# Reading a minibinder's interface with argininosuccinate lyase

The surface this binder covers is mostly β-strand, rich in threonines and small residues, with acidic side chains and loops around it. It belongs to a bacterial argininosuccinate lyase, possibly a single domain of that protein.

Target: MRAIPALKGGLFVLLAISASAGPALAEDLTFTLNNATGAAVTEFYLSPANVDDWEENLLGNDALPAGTATDVTVADGRTTCLYDIKTVFKDGDEVDDRGIDLCQLGAYTIHE

The 64-residue starting minibinder pairs a short strand with the target's sheet and lays a helix across the neighboring strands.

Starting binder: QNPHQRGGEMIPKEFIELFKRLIREYLEENGYKDVTDEEVEEVYKLYRVEFAKIIYEYMRRNSQ

Computed backbone of the complex, before any changes:
Amino acid sequence: MRAIPALKGGLFVLLAISASAGPALAEDLTFTLNNATGAAVTEFYLSPANVDDWEENLLGNDALPAGTATDVTVADGRTTCLYDIKTVFKDGDEVDDRGIDLCQLGAYTIHE
Amino acid sequence: QNPHQRGGEMIPKEFIELFKRLIREYLEENGYKDVTDEEVEEVYKLYRVEFAKIIYEYMRRNSQ
Repeated sequence: MRAIPALKGGLFVLLAISASAGPALAEDLTFTLNNATGAAVTEFYLSPANVDDWEENLLGNDALPAGTATDVTVADGRTTCLYDIKTVFKDGDEVDDRGIDLCQLGAYTIHE
Repeated sequence: QNPHQRGGEMIPKEFIELFKRLIREYLEENGYKDVTDEEVEEVYKLYRVEFAKIIYEYMRRNSQ
């Protein structure tokens, strides 16, 4: 793989007119979890929006360090799109977001 | 309420794909030939946190 230089600048914030709709494929729900905070994420949970019970911690025993990102795959066999998200940080803070459409989600970013 | 309270922001899939197309165009304009989807993905992964911060700041300033 070639060495590729760093990309910087506001050019990446200019949205082009053309939206490309690729062929629809039946896949698991996948999105990027971005930790744009100063603390590590220690736990990350998803639950269908109509369920009041958090399911397993998707990070397992791994933390997501401050300023890093990871890919999340939801392969629970469900067909629903709306999930609740709970993110727990090493400093004890928690962020809850409810009713998130994972079918449309490309990235979920937590910021300061 | 609390200035240290964190928040989540959702970025749609279509915007991520648009960003990857811009990465490819940038690489091609700078002399890279035969850029693969894997190479674009690697560049995306290197900058996705920084990109998310830039988008967030832009959106806050424009009250979108």

All structures and outcomes here are computed, and none has been measured. Each design is made from and compared with the parent, the best design so far. Changes always refer to the binder, and target residues are marked as such.

## The paired strand and the first helix

Strand residues G7 and E9 form backbone hydrogen bonds with target H111 and T109, respectively. What follows from G7H with E9Q?

Prediction: Affinity is predicted to be higher, and this design becomes the parent. The strand pairing persists, and Q9 touches and hydrogen-bonds to target H111, while binder Y56 loses its bond to that histidine. Removing a negative charge near an acidic surface may help, but neither change is tested alone.

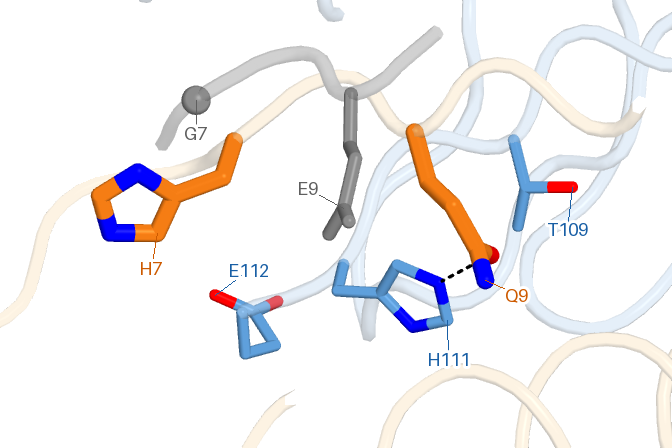
G7H and E9Q beside target T109, H111 and E112, with old side chains gray, new ones orange and target residues blue. Throughout, dashed lines are the polar contacts of just the one model drawn; the discussion ignores those that don't recur across predictions.

F15, in the first helix, has no lasting contact with the target. Does F15Y matter?

Prediction: The design is level with the parent by the score and is set aside. Y15 also finds no steady partner, so its hydroxyl apparently adds nothing.

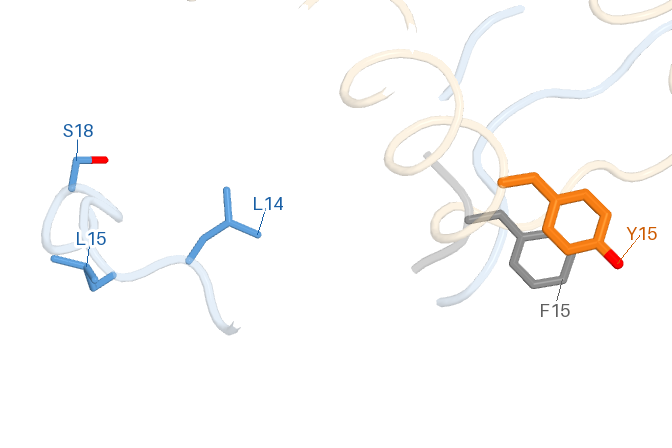
F15Y with target L14, L15 and S18.

## The second helix and the N-terminal loop

A52, in the second helix, rests against target T109. What happens when A52G accompanies F15Y?

Prediction: A weaker binder is expected. G52 only grazes target N34, T109 and H111, and Y15 remains unengaged. Binder K13 trades hydrogen bonds to the target backbone at T30 and L105 for one at C103. Since F15Y alone was neutral, suspicion falls on the glycine.

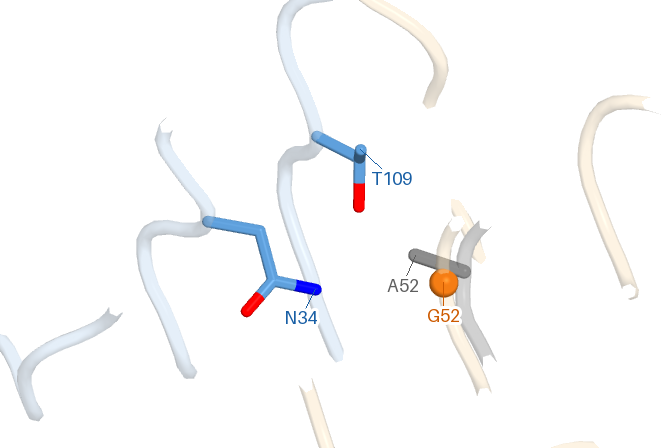
A52G with target N34 and T109.

Loop residue R6 lies against target T37, F89 and I110 through E112, forming salt bridges with target D91, D93 and E112. Q9 bonds to target T109 and H111. How does R6K with Q9D fare?

Prediction: The pair is predicted to destabilize the complex. K6 keeps the aspartate bridges but loses target I110 through E112, and binder K13 loses its bonds to target T30 and L105. D9 retains the glutamine's contacts, though its negative charge may be unwelcome. The two effects cannot be separated.

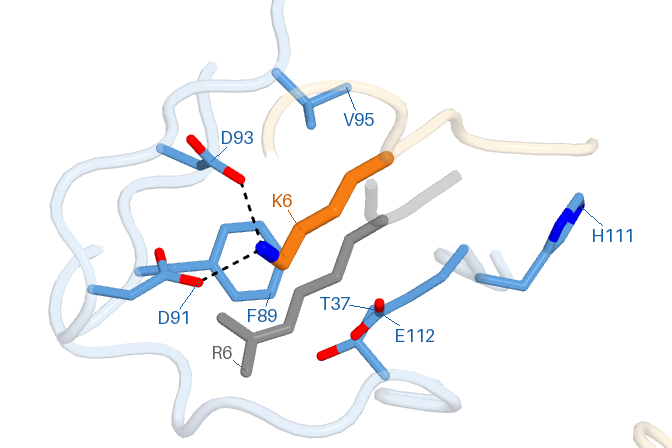
R6K with target T37, F89, D91, D93 and E112, the old binder overlaid on the new pose.

Return to A52 and its contact with target T109. What does A52G do alone?

Prediction: This design is inferior by the score. The binder repositions, G52 merely brushes target N34, and binder K13 again loses its bonds to target T30 and L105. The alanine methyl probably both seats the helix and stiffens it.

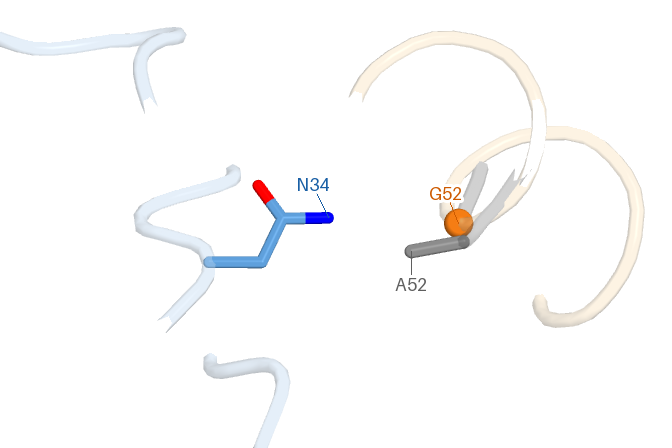
A52G near target N34, the old binder overlaid on the new pose.

R48, in the second helix, touches target T32 and A69, hydrogen-bonds to the A69 backbone and forms a salt bridge with target D71. What is the effect of R48A?

Prediction: The change is predicted to stabilize the complex, giving a new parent. A48 only skims target T32, N34 and A69, but the binder shifts and its Y44 now lies against target T32. Removing a long side chain may let the helix settle better, outweighing the lost polar bonds.

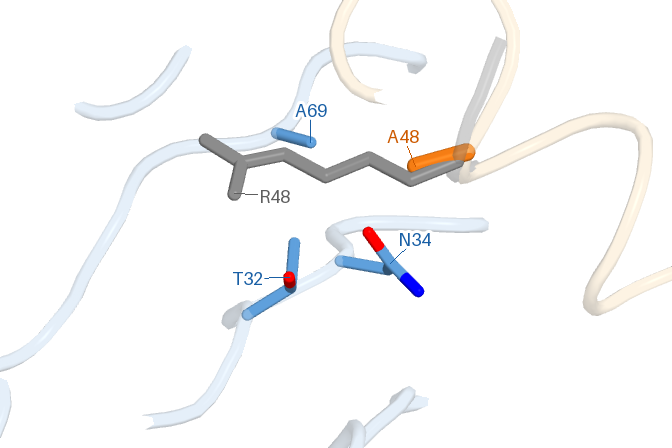
R48A with target T32, N34 and A69, the old binder overlaid on the new pose.

## The flanks of the helices

F15 still has no steady target partner in this parent. What does F15Y do here?

Prediction: Predicted affinity is essentially unchanged, so F15 stays. Y15 remains out of contact, and binder R6 loses its close packing with target D93 at no evident cost.

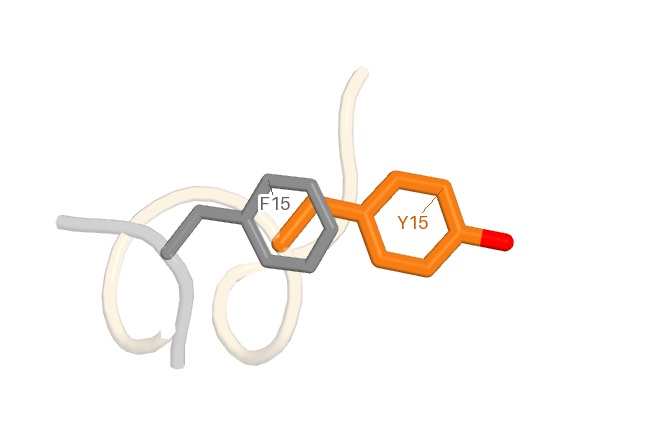
F15Y, with no target residue near enough to draw.

In the second helix, E42 touches target I17, while F51 makes no persistent contact. How do E42Y and F51Y perform together?

Prediction: The design ties with the parent by the score and is not kept. The binder moves, Y42 meets target I4, and Y51 stays unengaged. Binder K13 loses its bonds to target T30 and L105, so that loss need not bring a penalty.

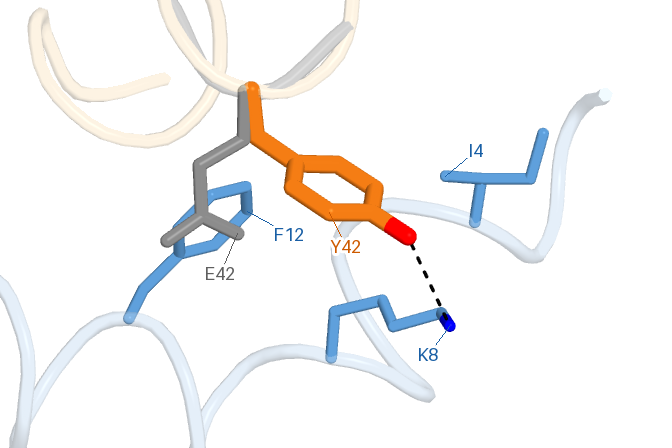
E42Y with target I4, K8 and F12, the old binder overlaid on the new pose.

## The sheet face and its surroundings

K45, in the second helix, touches target D71 and forms a salt bridge with it. What does K45M bring?

Prediction: A stronger binder is expected, and it takes over as parent. M45 spreads across target T32, A69, T70 and D71. Covering this patch of methyl-bearing residues with a nonpolar chain is plausibly worth more than an exposed salt bridge.

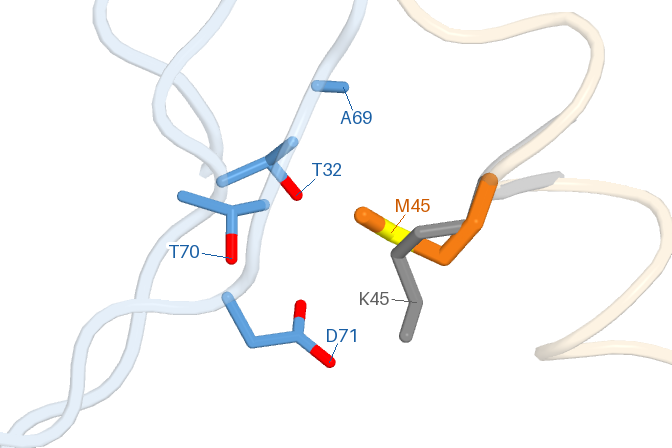
K45M with target T32, A69, T70 and D71.

M45 now covers that patch, and E14 in the first helix has no stable target contact. What about E14A with M45I?

Prediction: Modelled affinity barely moves, and the parent stands. A14 is unengaged, while I45 reaches only target T70 and D71. A smaller nonpolar footprint seems sufficient.

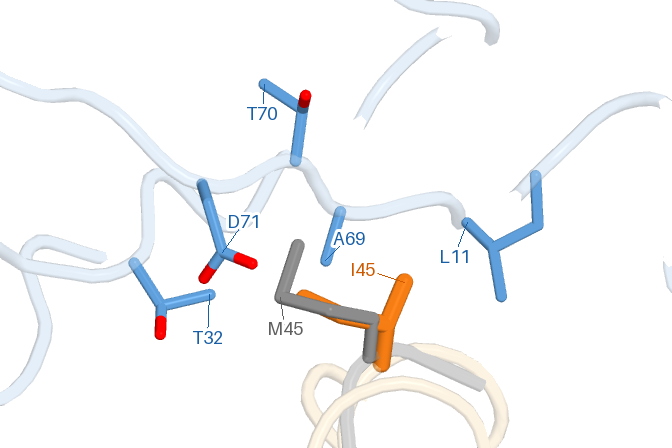
M45I with target T32, A69, T70 and D71, the old binder overlaid on the new pose.

R6 still bridges to target D91, D93 and E112 and lies against nearby residues, including target T37 and F89. What follows from R6A?

Prediction: The design is comparable by the score, and R6 is retained. A6 loses the salt bridges and only brushes target V95 and I110 through E112. The contacts do not explain this tolerance, although water often weakens exposed ion pairs. The result suggests that Q9D may have caused the earlier loss alongside R6K.

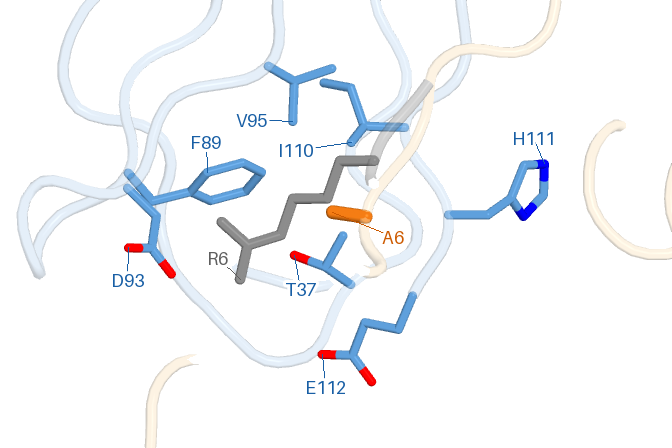
R6A with target T37, F89, D93, V95 and I110 through E112.

With E14 unengaged and M45 on target T32 and A69 through D71, how does E14T with M45L compare?

Prediction: An equally strong binder is expected, leaving the parent in place. T14 finds no partner, and L45 covers target A69 through D71. Nonpolar character appears to matter more here than exact shape.

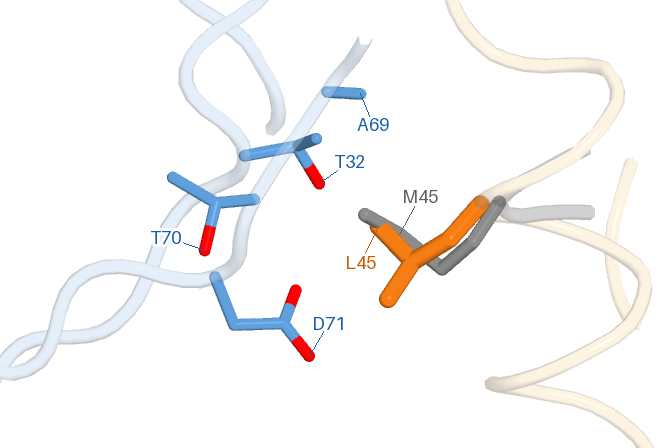
M45L with target T32, A69, T70 and D71.

## Around the target's C-terminal strand

I16, in the first helix, sits against target G106. What does I16N do?

Prediction: Predicted affinity is lower. N16 still touches target G106, so lost contact is not the explanation. Glycine leaves a flat patch of backbone, which a nonpolar side chain may cover more favorably than an amide that must shed water.

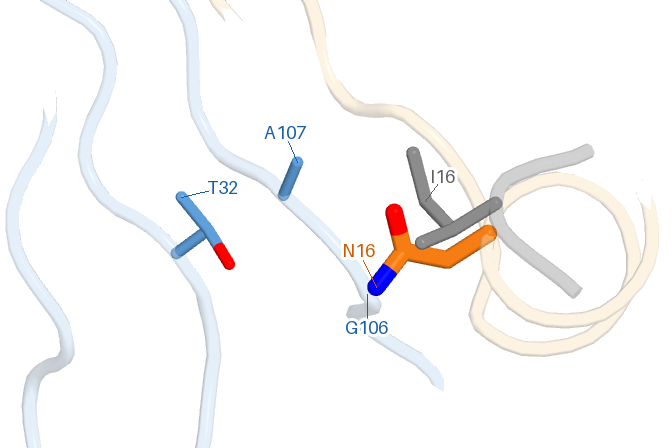
I16N with target T32, G106 and A107, the old binder overlaid on the new pose.

Loop residue Q5 only grazes target H111 and E112. Does Q5R make a difference?

Prediction: The computed stability of the complex holds steady, and Q5 stays. R5 is just as peripheral and forms no salt bridge with target E112.

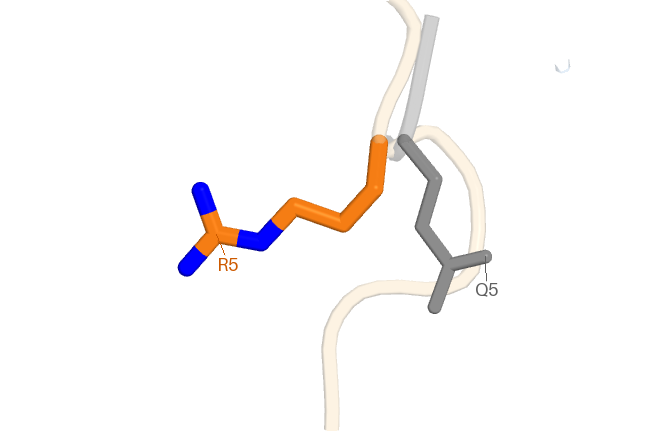
Q5R, the old binder overlaid on the new pose, with no target residue near enough to draw.

H7 pairs with the backbone of target H111, and Y56 in the second helix leans on the same residue. What results from H7Y with Y56T?

Prediction: The design is neither superior nor inferior by the score and is not adopted. Y7 keeps the backbone pairing, both new side chains touch target H111, and T56 hydrogen-bonds to it. Binder Q9 loses its hold on that histidine, so gains and losses may cancel.

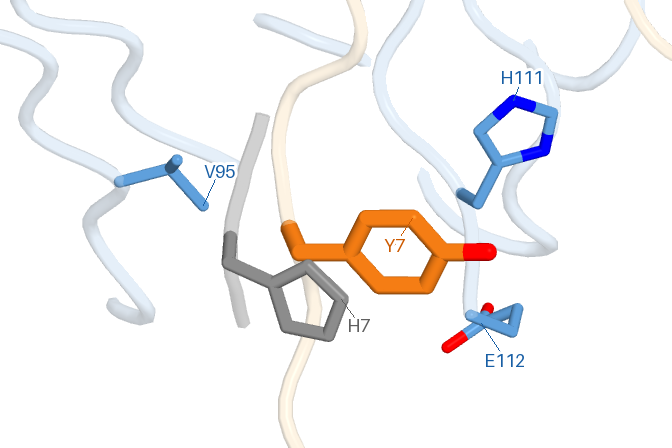
H7Y with target V95, H111 and E112.

P12, at the end of the binder's strand, lightly touches target Q104 and G106. What is the effect of P12A?

Prediction: Expected binding is much the same, and the parent remains. A12 makes the same faint contacts, suggesting that the proline ring is dispensable.

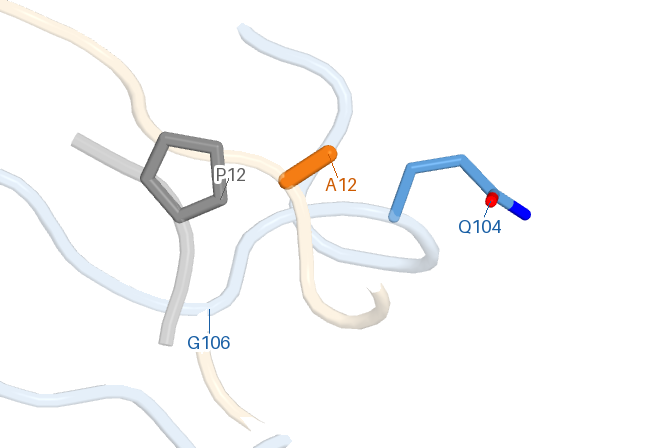
P12A with target Q104 and G106.

## The second helix on the sheet

M45 covers target T32 and A69 through D71, while A48 skims target T32, N34 and A69. How does M45N with A48V fare?

Prediction: The design is expected to be a far weaker binder. N45 scarcely reaches target D71, and V48 presses on target N34. Lost nonpolar coverage and crowding by a β-branched residue could both contribute, and neither change is isolated.

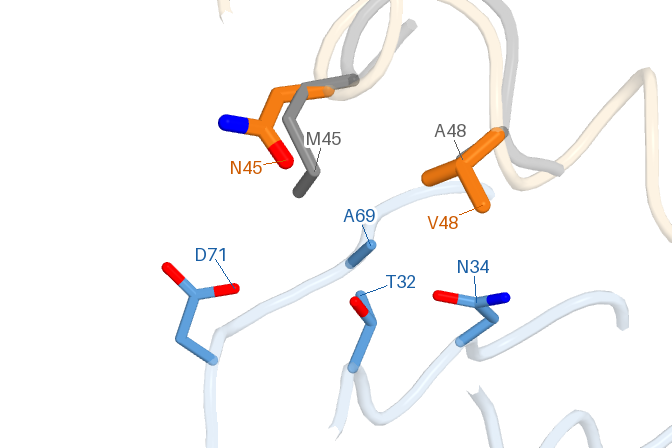
M45N and A48V with target T32, N34, A69 and D71, the old binder overlaid on the new pose.

## What this target wants

The best design carries G7H, E9Q, K45M and R48A. It is far superior to the start by the score, with a confidently predicted interface.

Final binder: QNPHQRHGQMIPKEFIELFKRLIREYLEENGYKDVTDEEVEEVYMLYAVEFAKIIYEYMRRNSQ

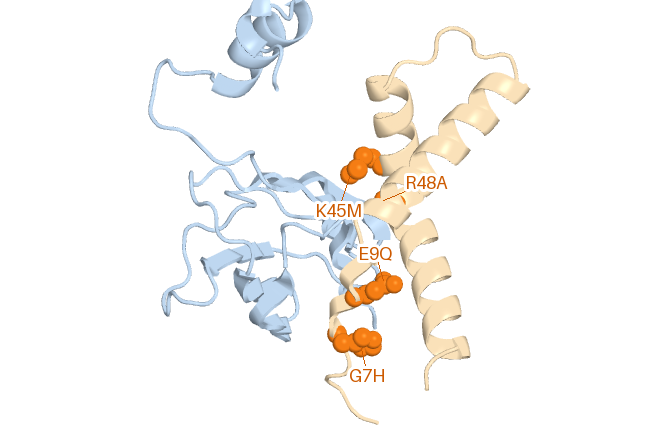
The final complex, with the target pale blue, the binder pale orange and side chains that differ from the start as orange spheres.

The modelled interface rests on backbone bonds from binder positions 7, 9, 11 and 13 to the target's edge between Q104 and H111. Binder M10 adds nonpolar contact with target I100, L105 and Y108. Along the second helix, Y44 meets target T32 and V49 meets target N34, A36, G67 and T68. M10, Y44 and V49 were never varied.

The predictions favor a nonpolar side chain at binder position 45, whether methionine, leucine or isoleucine, with alanine at 48 and 52 and isoleucine at 16. They also favor H7 with neutral Q9, though only combined changes support this. Positions 5, 12, 14 and 15 tolerate the replacements tried.

They disfavor glycine at 52, asparagine at 16, and the pairs K6 with D9 and N45 with V48. Salt bridges are a poor guide here: those at position 6 appear dispensable, and replacing the bridging residues at 45 and 48 raises predicted affinity.